# A Minibinder on an HxlR-Family Regulator: A Study in Charge, Packing and Proline

The target is an HxlR family transcriptional regulator from Gammaproteobacteria, a member of a family of bacterial DNA-binding proteins. The binder is an 82-residue minibinder.

Target sequence: MTQTAPLCLPPDVLSKGCPARHILEVLADKWTLLLMYALSDKAPCRTGELRRRVNGISEKMLSQTLRRMERFGLVERIAYPEVPPQVEYQLTELGASLSGPIRTLNRWVEDNVTAITGAQLQYQQRQQDGAN

Starting binder sequence: MKKYRIIFRLKASKFNNDLIDKVYDILDKLPDDAEVEVEFIQLDDGSVVGVITAVLSAEEAEDVVSDYYNLGDNSVIDFEEL

Co-folded model of the target and the binder:
Amino acid sequence: MTQTAPLCLPPDVLSKGCPARHILEVLADKWTLLLMYALSDKAPCRTGELRRRVNGISEKMLSQTLRRMERFGLVERIAYPEVPPQVEYQLTELGASLSGPIRTLNRWVEDNVTAITGAQLQYQQRQQDGAN
Amino acid sequence: MKKYRIIFRLKASKFNNDLIDKVYDILDKLPDDAEVEVEFIQLDDGSVVGVITAVLSAEEAEDVVSDYYNLGDNSVIDFEEL
């Protein structure tokens, strides 16, 4: 073995303190999921376009999330020296490997909105009817 | 409640990741709910200015001025009351 590292073996997302759990928590961030989806659909993409496509994201949240994704090896930045200068991002090979899982999750959510909102309403009604 | 427009201008000899990172470092320190716009402008001499415009409360603006007073020779902070 040319190298060894102290790892959580096997990786376990349910184990508090395991690096896999921390990674999953970062990836489950709403802006991360939405930006991954947007970049899987069209890339490289200008940050201005990303902000318009991901409705509601602020400049701060956009830059902060993209830098975090870059730190995790999911995206790469392209400084495009045109007039005016543009910042673009695209998925890395690692980031692209998440495109399938993310598209599946998003599709499931879109297909099940009515069921979920119905369950929320039923829960609210039960809480009102059964309050102690 | 009084609001202020704070404008950060960071000049660099060229458009590169160092300038972009400095702009994003400023964004990271602004309040999460602040209304912020970012643009990059190429000047006639080929240099580039990163421009950050933020709308802040008086208290937030005071904190920003205190934190960023010495941004260096290639940066300028302007502000106006709204």

Structures and verdicts on binding alike come from computation; no experiment stands behind them.

The site on the target has three parts. Basic residues R51, K60, R67 and R77 give it positive charge, with E59 as an acidic exception. A20-like small and nonpolar surface is limited to A79 and V87, and a proline-rich loop runs from P81 to P85. In the starting design, binder helix 1 faces the basic patch: D21 and D25 form salt bridges with the target's arginines, and Y24 packs among S63, R67 and R77. The loop residue F15 covers A79, Y80, P81, P85, Q86 and V87. Binder strand 2 brings E37 to R51, and F40 and Q42 to P85.

Each design below alters the running best, which at first is the starting design. Its changes are carried forward only if it is predicted to bind better.

## Y24->Q, V36->S, E37->Y and F40->V

Carrying Y24->Q, V36->S, E37->Y and F40->V, the binder is predicted to form a far weaker interaction with the target than the running best does. Y24 packs on the target's S63, R67 and R77, E37 pairs with R51, and F40 covers P85 and V87. The model no longer places the variant reliably. Losing an aromatic ring, a negative charge and nonpolar bulk together probably hurts, though the shares cannot be separated.

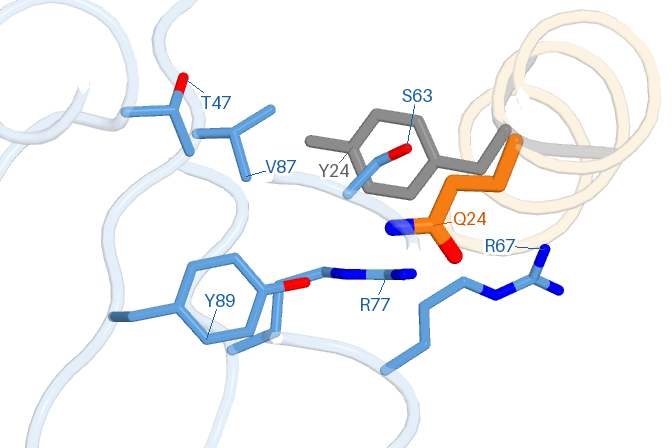
Y24->Q laid onto the earlier design's pose, with the old side chain gray, the new one orange and target residues S63, R67, R77 and Y89 among those in blue. The close-ups each come from a single predicted structure, whose polar contacts are dashed; a bond that most other predictions lack is treated as absent in the text.

## N17->I, D32->E and E37->M

Versus the running best, the N17->I, D32->E, E37->M variant is predicted to be by far the weaker binder. N17, on helix 1, only grazes the target's R77 and A79. D32, in the following loop, forms a salt bridge with K60, and E37 forms one with R51 while sitting close to the like-charged E59. No trustworthy arrangement emerges for the new side chains. Methionine cannot replace E37's charge, which may contribute to the loss.

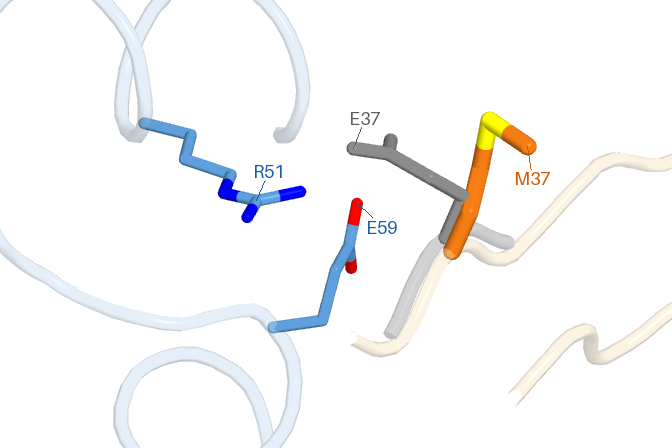
E37->M laid onto the earlier design's pose, beside target residues R51 and E59.

## Y24->I, L30->Y and Q42->N

After Y24->I, L30->Y and Q42->N, the binder is predicted to show a large loss in affinity relative to the running best. Isoleucine keeps Y24 nonpolar but removes its ring from the target's S63, R67 and R77. L30 touches K60 through its backbone, and Q42, on strand 2, packs on P85. The prediction leaves the variant's contacts unresolved, so the damage cannot be assigned; the shorter N42 may simply reach P85 less well.

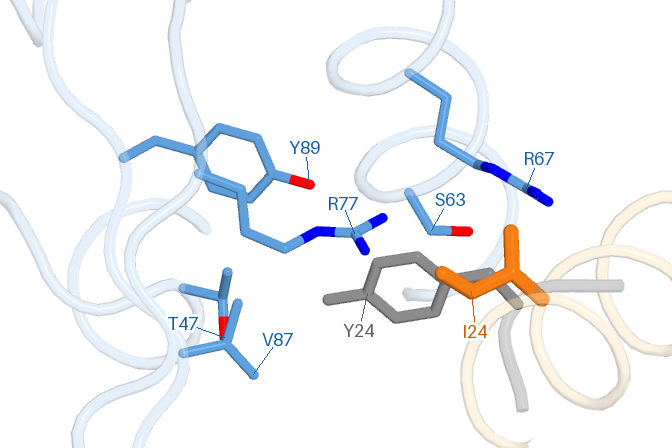
Y24->I laid onto the earlier design's pose, near target residues S63, R67, R77 and Y89.

## D25->K, L30->I and Q42->E

The complex formed by the target and the binder bearing D25->K, L30->I and Q42->E is predicted to be much looser than with the running best. D25, on helix 1, forms a salt bridge with the target's R67. Lysine reverses that charge, so repulsion is a likely contributor. L30's backbone bond to K60 and Q42's packing on P85 also lose their dependable placement, and the three effects remain entangled.

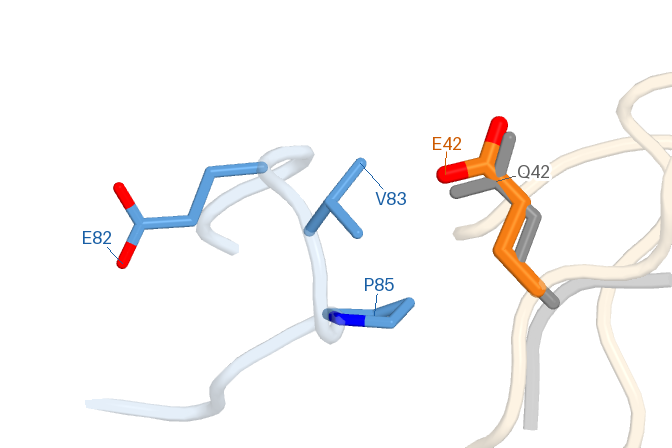
Q42->E near target residues E82, V83 and P85.

## V36->A, F40->Y, E60->D and F79->V

Carrying V36->A, F40->Y, E60->D and F79->V, the binder is predicted to form a stronger interaction with the target than the running best does. All four changes carry forward. A36 keeps its backbone hydrogen bond to the target's R51 but gives up packing on E59. Y40 still covers P85 and V87. Positions 60 and 79 have no steady contact with the target before or after. Elsewhere, D21 gains a backbone hydrogen bond to R67, and Y24 gains a hydrogen bond to Y89. These gains may help, but no single change can claim them.

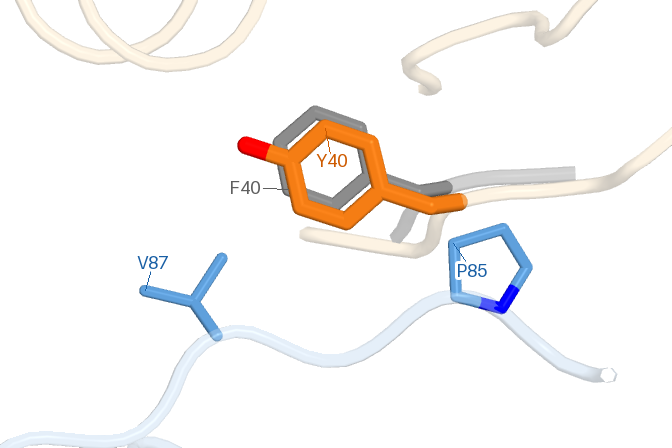
F40->Y beside target residues P85 and V87.

## D25->N, L27->F, P31->L and D32->Y

Versus the running best, the D25->N, L27->F, P31->L, D32->Y variant is predicted to be by far the weaker binder. D25 and D32 form salt bridges with the target's R67 and K60, while L27 packs on E59 and P31 sits at the fringe of K60. The variant has no reliably modelled interface. Both replacements for the aspartates are uncharged, so lost attraction to the basic patch is a reasonable, if partial, explanation.

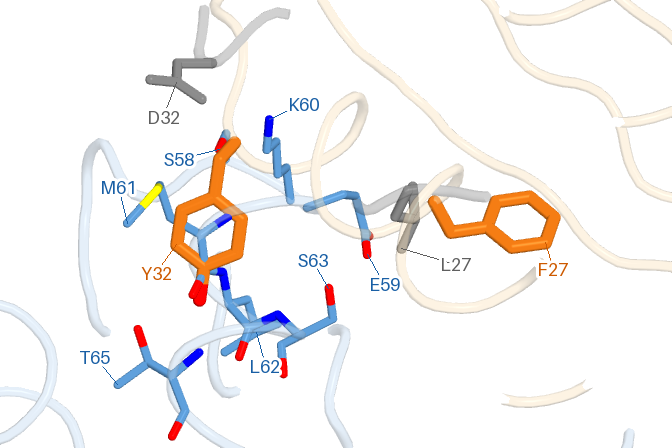
D32->Y and L27->F laid onto the earlier design's pose, near target residues S58, E59, K60 and M61.

## N17->V, D28->E, L30->E and Y40->H

After N17->V, D28->E, L30->E and Y40->H, the binder is predicted to show a large loss in affinity relative to the running best. In the running best, N17 hydrogen-bonds to the target's R77, D28 bonds to K60 through its backbone and to Q64, and Y40 packs on P85 and V87. The model cannot settle where the replacements go. Valine's side chain cannot hydrogen-bond to R77, which may be one part of the cost.

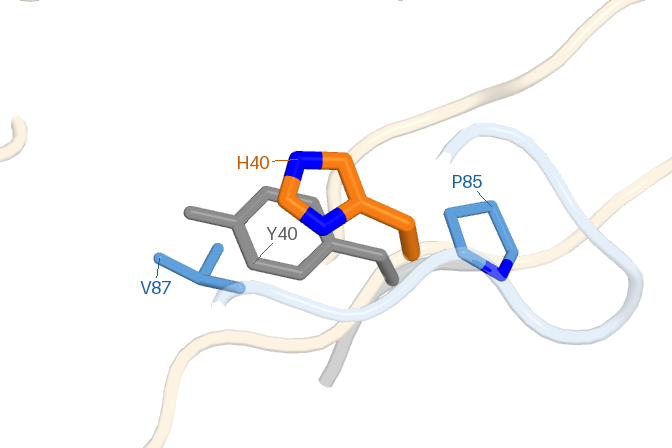
Y40->H laid onto the earlier design's pose, beside target residues P85 and V87.

## I20->R, D28->W, D32->W and Y40->V

The complex formed by the target and the binder bearing I20->R, D28->W, D32->W and Y40->V is predicted to be much looser than with the running best. I20 packs on the target's R77 and V87 from helix 1; arginine there puts positive charge beside R77. The tryptophans replace two acids near K60 with large neutral rings. The interface loses its definition in the model, plausibly because charge now works against the site.

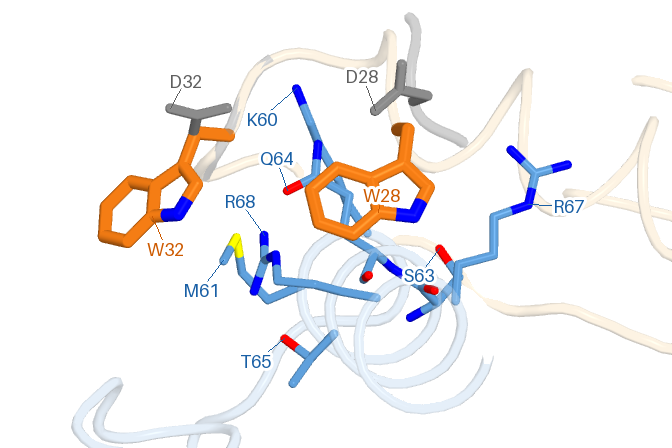
D28->W and D32->W laid onto the earlier design's pose, near target residues K60, M61, Q64 and R67.

## D25->E, L30->V and Y40->Q

Carrying D25->E, L30->V and Y40->Q, the binder is predicted to form a far weaker interaction with the target than the running best does. E25 retains the negative charge that D25 offers the target's R67, but its side chain is longer. Q40 lacks the aromatic ring that covers P85 and V87, a likely weakness. With no dependable pose, the test cannot show whether glutamate alone would be tolerated.

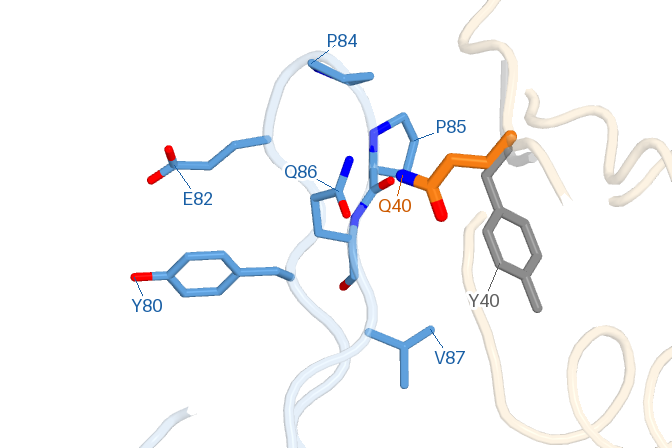
Y40->Q laid onto the earlier design's pose, near target residues Y80, P84, P85 and V87.

## D21->Y, D32->W and Q42->M

Versus the running best, the D21->Y, D32->W, Q42->M variant is predicted to be by far the weaker binder. D21 forms salt bridges with the target's R67 and R77, and D32 forms one with K60. Q42 packs on P85. Neither aromatic replacement carries a negative charge, so the basic residues probably lose their partners. The variant's own contacts remain uncertain, and M42's part is unknown.

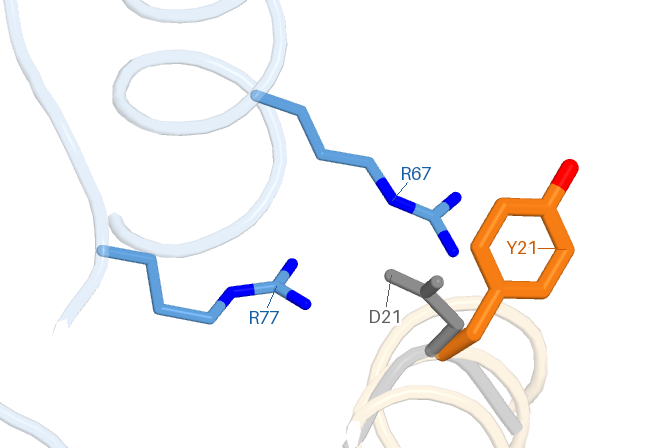
D21->Y laid onto the earlier design's pose, beside target residues R67 and R77.

## F15->L, Y24->F, L27->I and D32->N

After F15->L, Y24->F, L27->I and D32->N, the binder is predicted to show a large loss in affinity relative to the running best. Here the pose is readable, and much of it survives. L15 loses only the contact with the target's Y80, F24 loses the hydrogen bond to Y89, and N32 exchanges a salt bridge with K60 for a hydrogen bond. I27 even adds K60 to its packing on E59, and Q42 reaches V83. The lost charge and ring may matter, but these contacts do not fully account for so large a drop.

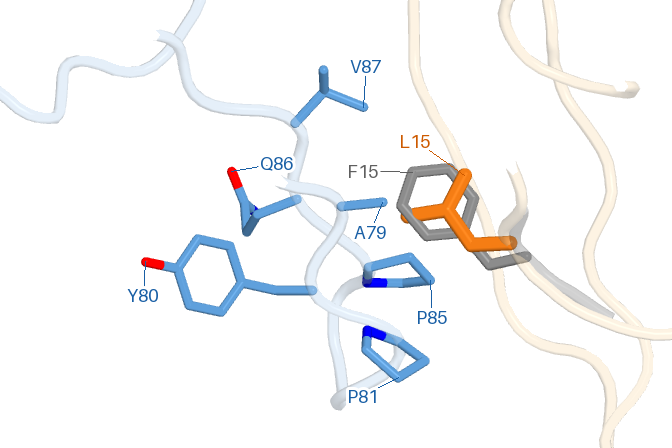
F15->L among target residues A79, Y80, P81, P85, Q86 and V87.

## I20->L, Y24->F, P31->D and S47->G

The complex formed by the target and the binder bearing I20->L, Y24->F, P31->D and S47->G is predicted to be much looser than with the running best. I20 packs on the target's R77 and V87, and leucine is similar in size and polarity. Phenylalanine lacks the hydroxyl of Y24, so it cannot keep that side chain's bond to Y89. P31 is peripheral, and S47, on strand 3, has no steady contact. The model gives no firm placement, leaving the cause open.

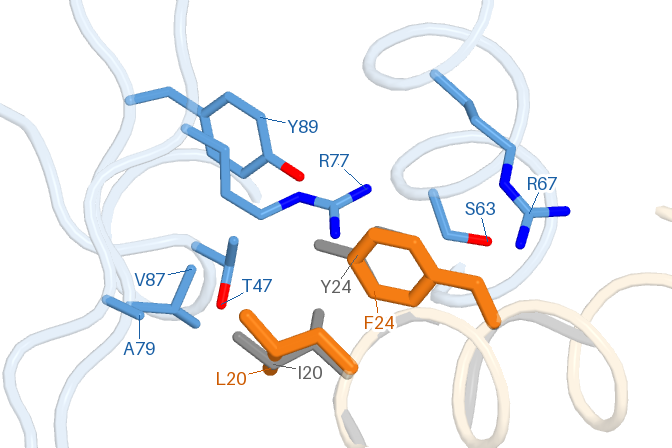
Y24->F and I20->L near target residues S63, R67, R77, V87 and Y89.

## L30->F, Q42->K and S57->E

Carrying L30->F, Q42->K and S57->E, the binder is predicted to form a stronger interaction with the target than the running best does. All three changes carry forward. F30 keeps the backbone hydrogen bond to the target's K60 and adds packing on it. K42 still packs on P85, and its side chain now hydrogen-bonds to the backbone of P81. E57 makes no steady contact. Elsewhere, D28 exchanges its bond to Q64 for a salt bridge with R67, Y24 gains a backbone bond to R67 as D21 loses one, and D32 gains a backbone bond to S58. The added contacts plausibly help as a group.

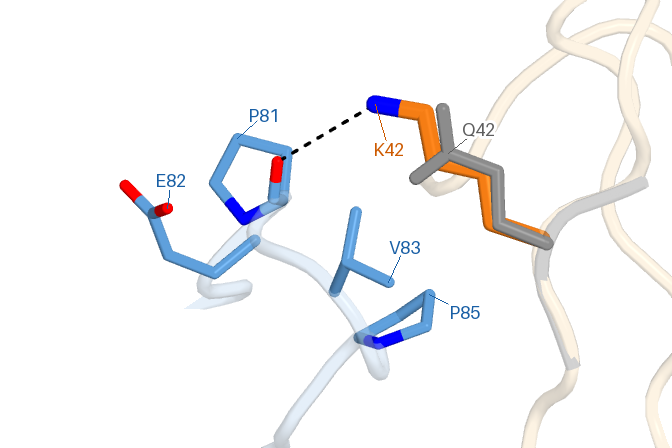
Q42->K near target residues P81, E82, V83 and P85.

## F15->D, F30->L and Y40->F

Versus the running best, the F15->D, F30->L, Y40->F variant is predicted to be by far the weaker binder. D15 loses all of F15's steady contacts with the target, from A79 to V87. L30 keeps its backbone bond to K60 but not the packing, and F40 shifts from P85 and V87 to P84 and P85. N16 gains contacts with Y80 and P85, while D28 loses its salt bridge with R67. A small, charged side chain in place of a large nonpolar one is a likely contributor, though not an isolated one.

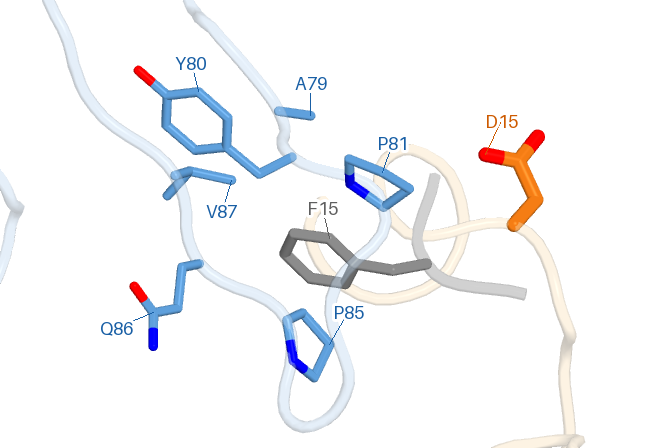
F15->D among target residues A79, Y80, P81, P85, Q86 and V87.

## D25->P, F30->V and E37->F

After D25->P, F30->V and E37->F, the binder is predicted to show a large loss in affinity relative to the running best. D25 and E37 form salt bridges with the target's R67 and R51, and F30 packs on K60. Proline and phenylalanine carry no charge, so both pairings must go; proline also tends to disrupt a helix such as helix 1. The modelled interface is unreliable, which fits either problem.

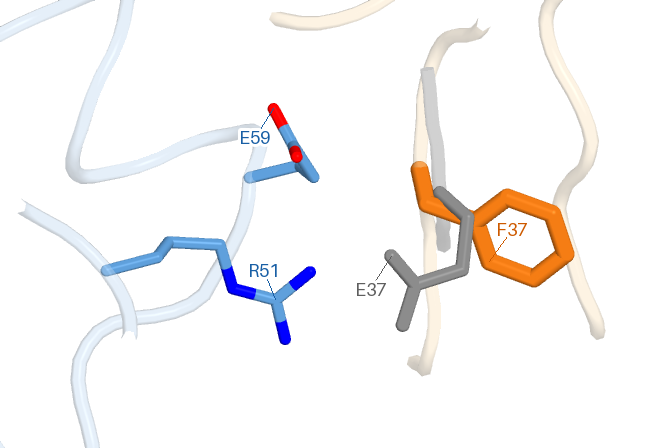
E37->F laid onto the earlier design's pose, beside target residues R51 and E59.

## N17->R, D25->H, A34->Q and V38->L

The complex formed by the target and the binder bearing N17->R, D25->H, A34->Q and V38->L is predicted to be much looser than with the running best. N17 hydrogen-bonds to the target's R77, so arginine there sets like charges near each other. D25 loses its firm negative charge opposite R67. A34 lies at the edge of S58, and V38 packs on E59 from strand 2. No secure pose remains, and the charge changes are the plainest suspects.

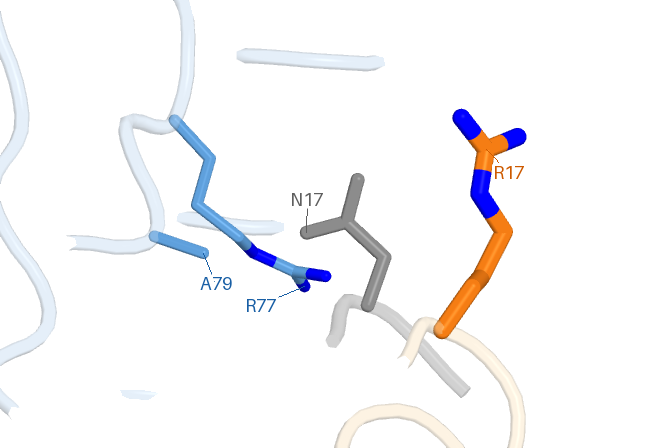
N17->R laid onto the earlier design's pose, beside target residues R77 and A79.

## The best design

The overall best is the design that adds L30->F, Q42->K and S57->E to the earlier V36->A, F40->Y, E60->D and F79->V. It is predicted to bind far better than the starting design, through a confidently modelled interface.

Final binder sequence: MKKYRIIFRLKASKFNNDLIDKVYDILDKFPDDAEAEVEYIKLDDGSVVGVITAVLEAEDAEDVVSDYYNLGDNSVIDVEEL

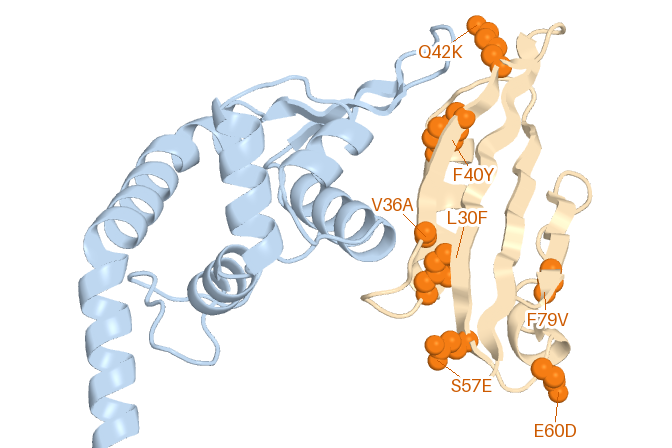
The whole final complex, with the target pale blue, the binder pale orange and the side chains that differ from the start shown as orange spheres.

## What this target wants from a binder

The predictions favor acids facing the target's basic patch: D21 toward R77, D25 and D28 toward R67, D32 toward K60, and E37 toward R51. Every replacement tried at these positions accompanies a large predicted loss, including the charge-preserving D25->E, D28->E and D32->E. Because all came with other changes, the safest course is to keep the original acids, and above all to avoid reversing their charge.

On helix 1, they also favor keeping N17 beside R77, I20 against R77 and V87, and Y24 among S63, R67, R77 and Y89. Even the mild changes I20->L and Y24->F appear only in designs predicted to be much weaker, though neither was tested alone.

Around the proline-rich loop, a broad aromatic suits position 15, and tyrosine suits position 40, where valine, histidine, glutamine and a return to phenylalanine all accompany losses. At position 42, a long, basic lysine that packs on P85 and reaches P81 looks better than asparagine, glutamate or methionine. At position 30, phenylalanine packing on K60 is favored, but L30->Y sits in a weaker design, so an aromatic ring is not a guarantee.

At position 36, small alanine is accepted while serine appears in a failed combination; the backbone bond to R51 matters more visibly than side-chain bulk. The changes at 57, 60 and 79 touch nothing steadily, so their value remains unexplained.